The target is transcription elongation factor Spt4 from a Thermoprotei archaeon.

Target sequence: MPRREPLSSFLACRRCKALFSVPQKSEEPIRCPYCGSTDVSDDWEGLVIIADVNSLIAQRLNIKRPGYYAIKVR

Starting nanobody, numbered sequentially along the chain: QVQLQESGGGLVQAGGSLRLSCAVSGITFSLSDFYWYRQAPGKQRELVAIILMGDVTRYADSAKGRFTISRDNTKNTVYLQMDNLKPEDTAVYYCNAIYVLTSYWGQGTQVTVSS

Here is the predicted structure of the unmutated complex.
Amino acid sequence: MPRREPLSSFLACRRCKALFSVPQKSEEPIRCPYCGSTDVSDDWEGLVIIADVNSLIAQRLNIKRPGYYAIKVR
Amino acid sequence: QVQLQESGGGLVQAGGSLRLSCAVSGITFSLSDFYWYRQAPGKQRELVAIILMGDVTRYADSAKGRFTISRDNTKNTVYLQMDNLKPEDTAVYYCNAIYVLTSYWGQGTQVTVSS
């Protein structure tokens, strides 16, 4: 049977707002996979999923790549 | 019911190649991020490769230049091509999907690389 686990931690990039799954403990600094920034936060709220970068919402938010994004990152 | 089914593991000699597959159902494949992890006995699970929405890929240092993650949206399948395999690549490999902030895991497929 397939396994489903509880939601693991997600980080948001303070620079580009991308949300990404946090891998298990690592000796390396955590970087945003989209922009490379190490300025990431677990204190975020709101989810926007962008499938079409030409959509009005993507253009309004200046989002240039499909993906998961936080509305607010602290 | 969400299902992630890994396949393609097995026994291979060092220097050989394997392609792992992860067949996905029960979630919207094109709106998901996919990760390959591996875990050797007595070690922590470690990230191997990432393919995000928009086909952004990233690799762990141990995988760069040897492994390639890809996906086929028409078959709802994620792949990990593993070339130039080494004994230290021996592990159970897990497919992980992130869909709408929920993490789903497969059961894993064993990869064993003999010297």

All structures here are computed, and the effect of each swap is inferred from a predicted interface rather than measured.

The first variant, p.Asp33Met + p.Gly54Tyr, is predicted to weaken binding sharply compared with the starting design. Binder Asp33 in CDR1 only grazes target Tyr68, and Gly54 in CDR2 only grazes target Pro66. The variant has no reliable docked position, so its contacts cannot be read. A tyrosine may be too bulky where there was no side chain, but the two swaps cannot be separated. The starting design remains the reference, the best design so far.

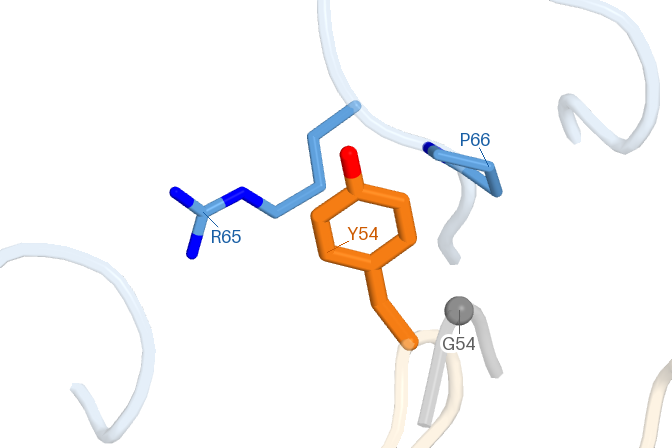
Close-up of p.Gly54Tyr with target Arg65 and Pro66, showing the old side chain in gray, the new one in orange and target residues in blue. These views use one predicted model apiece and draw its polar contacts as dashes; the text follows the consensus of the predictions, so the two can differ.

With p.Leu31Phe + p.Tyr99Ser, the modelled interface deteriorates. In CDR1, Phe31 keeps the backbone hydrogen bond that leucine makes to target Tyr68 and adds packing against target Ala51. Position 99 in CDR3 hardly reaches Tyr68 as either tyrosine or serine. These contacts do not explain the decline, and neither swap is kept.

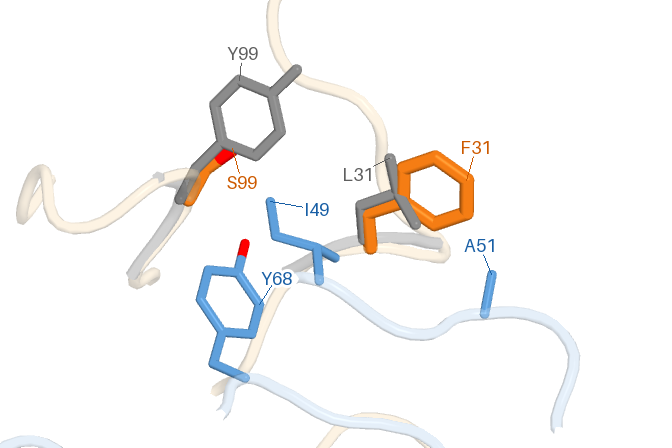
Close-up of p.Leu31Phe + p.Tyr99Ser with target Ile49, Ala51 and Tyr68.

For p.Leu101Phe alone, the predicted effect is negative. Binder Leu101 in CDR3 lies against a hydrophobic patch formed by target Leu7, Phe10, Trp44 and Leu47. Phenylalanine keeps the last three and trades packing on Leu7 for a backbone hydrogen bond with it. Binder Ile98 picks up Leu7, and Ser103 gains a backbone hydrogen bond with target Glu5. An aromatic ring is chemically reasonable here, and the contacts offer no clear cause for the loss. The reference keeps leucine.

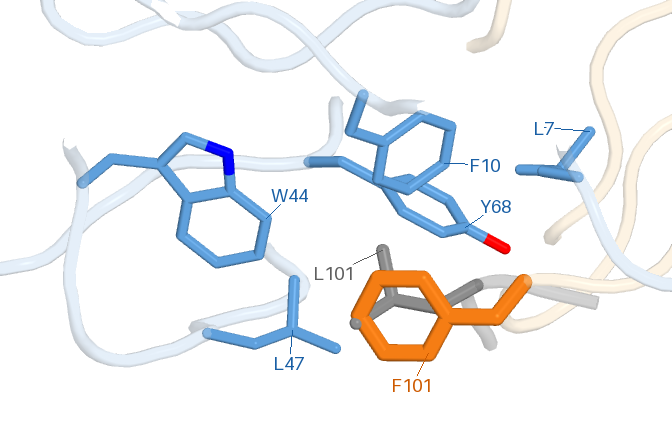
Close-up of p.Leu101Phe with target Leu7, Phe10, Trp44, Leu47 and Tyr68.

The swap p.Val100Leu leaves predicted binding essentially unchanged. This CDR3 residue hydrogen-bonds to target Tyr68 through its backbone, which either side chain permits. Binder Leu101 gains packing on Tyr68, while framework Gln107 loses a hydrogen bond to the backbone of target Met1. The swap is not adopted.

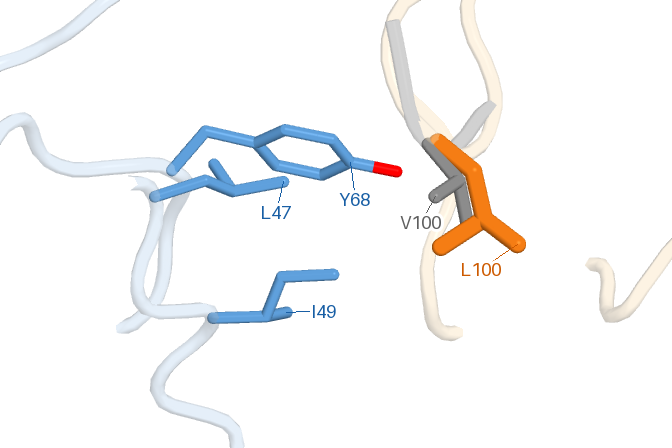
Close-up of p.Val100Leu with target Leu47, Ile49 and Tyr68.

Combining p.Met53Tyr + p.Tyr99Ile is predicted to destabilize the complex severely. Binder Met53 in CDR2 nestles among target Ile49, Pro66, Gly67 and Tyr68, whereas Tyr99 makes only marginal contact. The variant cannot be placed on the target with confidence and is dropped. A rigid ring may fit poorly where flexible methionine sits, although Tyr99 could also matter for the shape of CDR3.

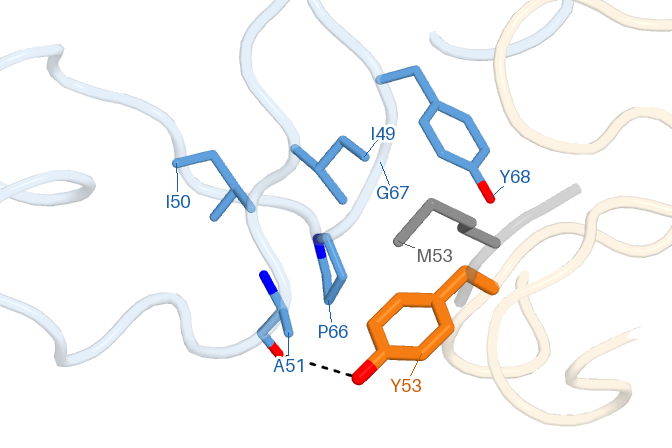
Close-up of p.Met53Tyr with target Ile49, Pro66, Gly67, Tyr68 and nearby residues.

Predicted binding is much weaker with p.Met53Phe + p.Val56Trp + p.Arg58Ile, all in CDR2. Besides replacing Met53, this enlarges Val56, which rests on target Tyr34, and removes Arg58, which packs against target Pro33 and hydrogen-bonds to its backbone. Isoleucine cannot supply that side-chain bond. No dependable binding mode emerges, which again fits a poor tolerance for rings at 53 without proving it. The reference is unchanged.

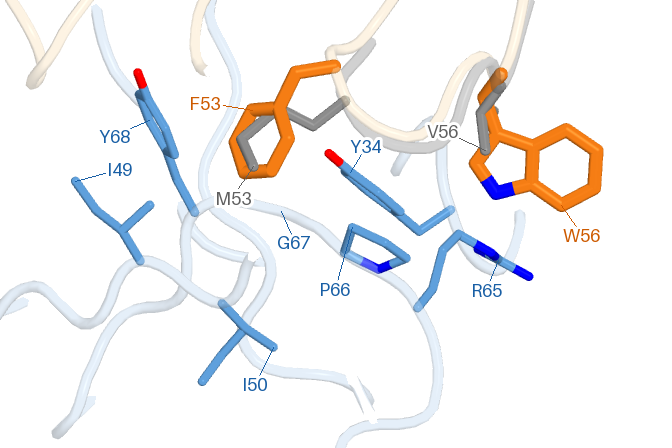
Close-up of p.Met53Phe + p.Val56Trp with target Tyr34, Ile49, Pro66, Tyr68 and nearby residues.

With p.Leu52Trp + p.Leu101Phe + p.Ser103Pro, the modelled interface improves. Binder Leu52 in CDR2 lies against target Pro33 and Tyr34. Tryptophan keeps Pro33 and adds a hydrogen bond to the backbone of target Ser21, plausibly through its ring NH, which leucine lacks. Phe101 covers target Phe10, Trp44 and Leu47. Pro103 in CDR3 has no persistent contact, where serine only brushed target Arg4 and Glu5.

The nanobody also shifts on the target. Its Leu31 reaches target Ile49, and its Asp33 and Tyr35 gain hydrogen bonds to Ser21. Meanwhile its Tyr37 leaves target Pro23, and Met53 leaves Ile49 and Pro66. Since Phe101 alone was unfavorable, the gain presumably comes from the other swaps or from the combination. All three enter the new reference.

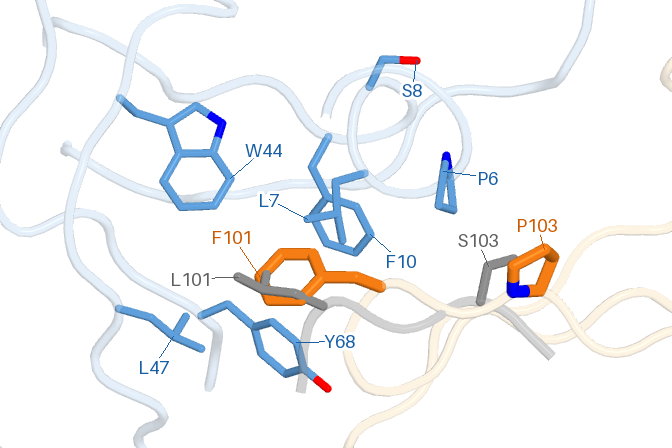
Close-up of p.Leu101Phe + p.Ser103Pro with target Leu7, Phe10, Trp44, Leu47 and nearby residues.

The pair p.Tyr35Phe + p.Phe101Val has a strongly negative predicted effect. Binder Tyr35 in CDR1 hydrogen-bonds to target Ser21 and to the backbone of Ser21 and Val22. Phenylalanine still packs there but, lacking the hydroxyl, makes none of these bonds. Val101 retains only Phe10 of the hydrophobic patch, giving up Trp44 and Leu47. A new backbone hydrogen bond with target Ser8, and packing of binder Pro103 on target Leu7, apparently do not compensate. Either swap could be costly, and both are discarded.

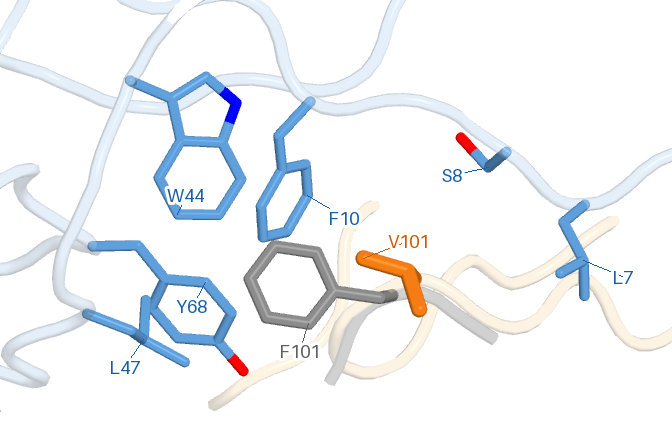
Close-up of p.Phe101Val with target Ser8, Phe10, Trp44, Leu47 and nearby residues.

On its own, p.Leu31Lys is predicted to weaken binding greatly. In the reference, binder Leu31 sits against target Ile49 and Ala51 while its backbone bonds to Tyr68. With lysine, no trustworthy pose is found. The likely reason is that a charged group is poorly accommodated on this nonpolar surface, so leucine stays.

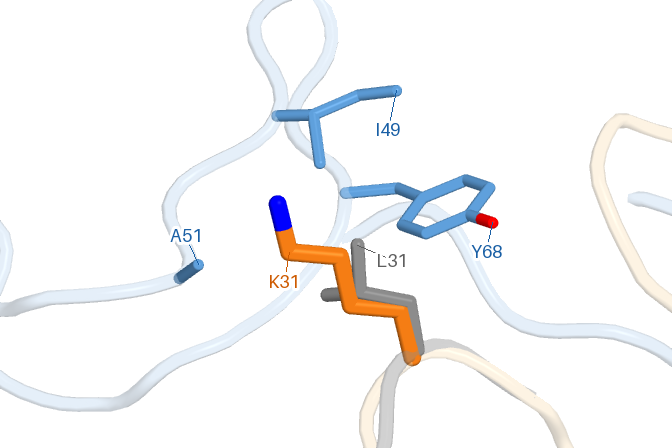
Close-up of p.Leu31Lys, laid onto the earlier design's pose, with target Ile49, Ala51 and Tyr68.

The single swap p.Val56Pro is predicted to stabilize the complex. Proline packs against target Pro33 and Tyr34 just as valine does, and binder Met53 regains target Pro66. Binder Asp33 and Tyr35 lose their hydrogen bonds to the side chain of target Ser21, and Tyr35 also loses the one to Val22. Proline may hold CDR2 in a favorable shape while offering a compact ring to the target's tyrosine. This variant becomes the reference.

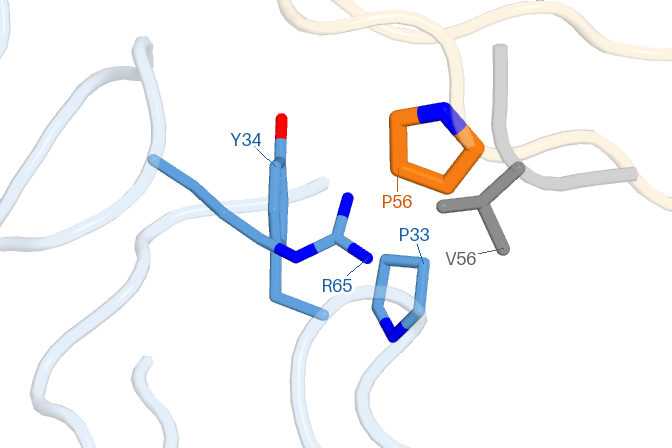
Close-up of p.Val56Pro with target Pro33, Tyr34 and Arg65.

Under p.Gly54Lys + p.Val100Pro, the modelled interface deteriorates markedly. Binder Lys54 comes up against target Arg65, bringing like charges together. Pro100 touches target Tyr68 but loses the backbone hydrogen bond, as might be expected of a residue with no amide hydrogen. The pose moves, separating binder Met53 from target Pro66 and Phe101 from target Trp44. The hydrogen bonds lost with Pro56 return, so they are evidently a poor guide to the outcome. Neither swap is retained.

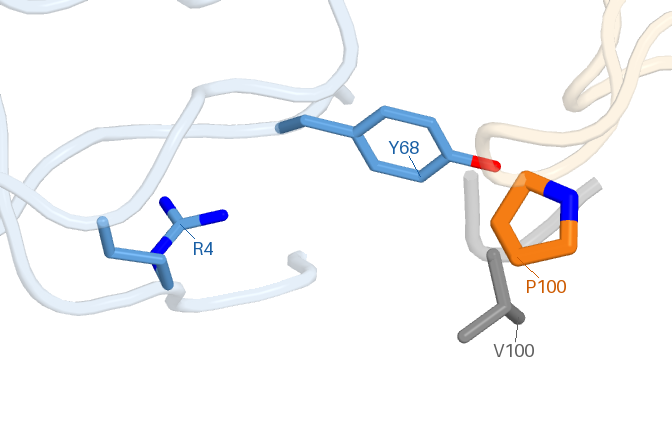
Close-up of p.Val100Pro with target Arg4 and Tyr68.

The CDR3 variant p.Phe101Ile + p.Thr102Asn + p.Tyr104Leu gives far weaker predicted binding. In the current reference, Phe101 spans target Leu7, Phe10, Trp44, Leu47 and Tyr68 and makes a backbone hydrogen bond with Glu5. Isoleucine keeps only Leu7. Binder Thr102 and Tyr104 both lean on target Pro2, and their replacements make almost no contact. As with valine, a side chain branched near the backbone seems unable to cover the patch, though the other swaps may contribute. The reference stands.

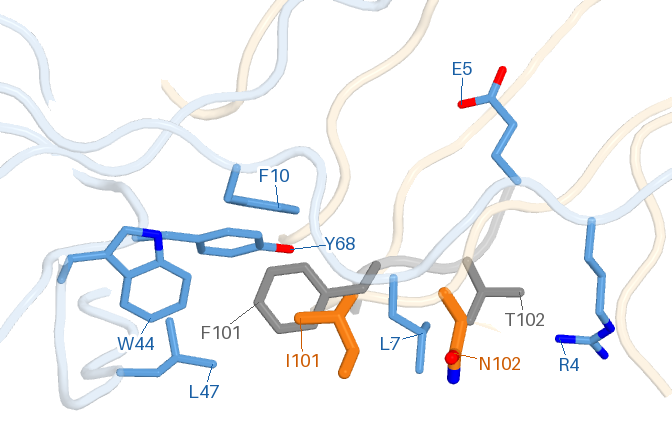
Close-up of p.Phe101Ile + p.Thr102Asn with target Arg4, Leu7, Phe10, Trp44, Leu47 and nearby residues.

For p.Gly54Asp + p.Pro56Gly + p.Pro103Lys, the predicted effect is heavily negative. The variant removes two prolines, Pro56 against target Pro33 and Tyr34, and Pro103, which now rests on target Glu5. It also puts a charge at 54. No convincing pose results. Looser loops and lost packing are plausible causes, and any attraction between Lys103 and Glu5 is apparently not enough. None of the swaps is kept.

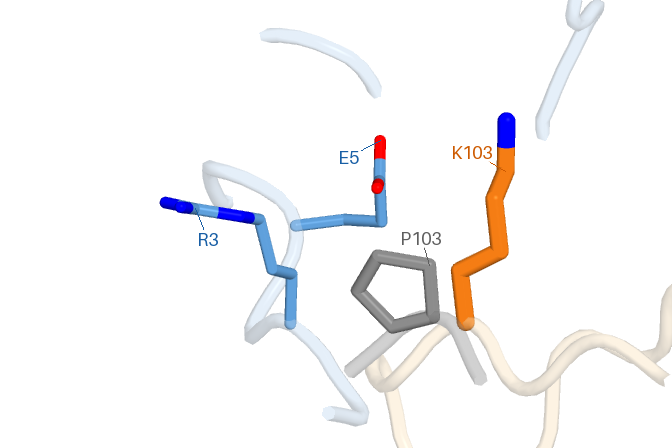
Close-up of p.Pro103Lys with target Arg3 and Glu5.

Taken alone, p.Gly54Asp is predicted to weaken binding, though less than the triple swap does. Aspartate meets target Arg65, a seemingly good charge match, and binder Leu31 and Trp52 gain packing on target Tyr68 and Tyr34, respectively. However, neighboring Met53 loses target Pro66 and its backbone hydrogen bond to Tyr34, and binder Tyr35 loses its bond to the backbone of target Ser21. Glycine may allow a CDR2 turn that side chains disturb, which would also fit the tyrosine and lysine variants. The reference keeps Gly54.

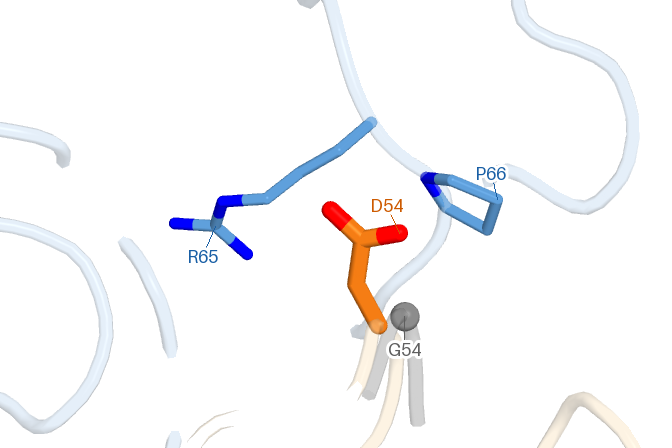
Close-up of p.Gly54Asp with target Arg65 and Pro66.

Predicted binding is stronger with p.Val100Leu + p.Tyr104Ser. Binder Leu100 preserves the backbone hydrogen bond to target Tyr68, while Ser104 gives up tyrosine's packing on target Pro2 and makes no lasting contact. The contacts do not account for the gain. Leu100 was neutral in the starting design, which hints at Ser104, but the background has since changed and neither swap is isolated here. Both pass into the reference.

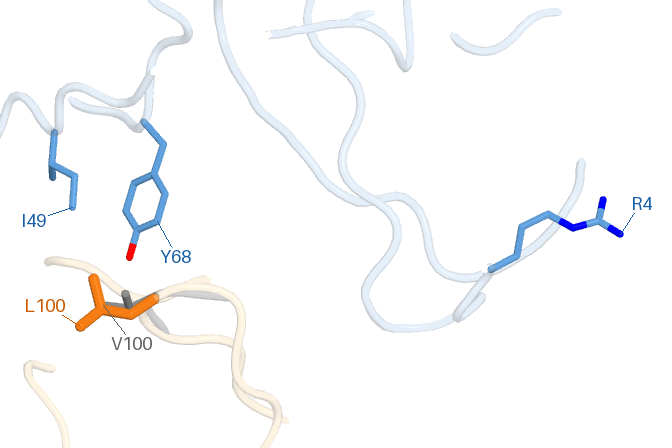
Close-up of p.Val100Leu with target Arg4, Ile49 and Tyr68.

The swap p.Met53Asp is predicted to destabilize the complex drastically. Binder Met53 packs among target Ile49, Pro66, Gly67 and Tyr68 and bonds through its backbone to Tyr34. With aspartate, no credible pose remains. A short, charged side chain probably neither fills this largely nonpolar site nor tolerates burial in it, and methionine is retained.

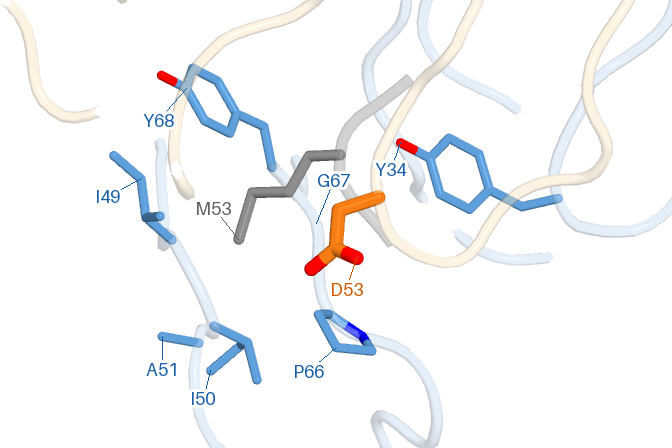
Close-up of p.Met53Asp, laid onto the earlier design's pose, with target Tyr34, Ile49, Pro66, Gly67, Tyr68 and nearby residues.

The best design overall carries p.Leu52Trp + p.Val56Pro + p.Val100Leu + p.Leu101Phe + p.Ser103Pro + p.Tyr104Ser. Its interface is modelled with confidence, and its predicted binding is much stronger than that of the starting design.

Final sequence: QVQLQESGGGLVQAGGSLRLSCAVSGITFSLSDFYWYRQAPGKQRELVAIIWMGDPTRYADSAKGRFTISRDNTKNTVYLQMDNLKPEDTAVYYCNAIYLFTPSWGQGTQVTVSS

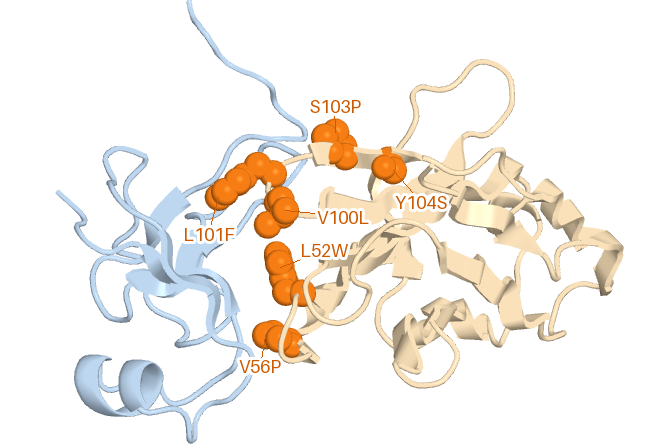
The whole final complex, with the target in pale blue, the binder in pale orange and side chains that differ from the start as orange spheres.

Against Spt4, the predictions favor hydrophobic side chains anchored by hydrogen bonds that involve the backbone. Binder position 53 favors flexible, nonpolar methionine among target Ile49, Pro66, Gly67 and Tyr68. Position 101 needs enough reach to cover target Phe10, Trp44 and Leu47, with phenylalanine favored only alongside Trp52 and Pro103. Binder Leu31 and Leu100 hold target Tyr68 through their backbones, while Tyr35 and Trp52 offer hydrogen bonds to the backbone of target Ser21. Proline at 56 suits target Pro33 and Tyr34, and glycine is preferred at 54.

The predictions argue against lysine at 31 and aspartate at 53 or 54, even with target Arg65 nearby. Less firmly, because these were tested only in combinations, they disfavor aromatic rings at 53, other side chains at 54, proline at 100, valine or isoleucine at 101, and removal of the Tyr35 hydroxyl.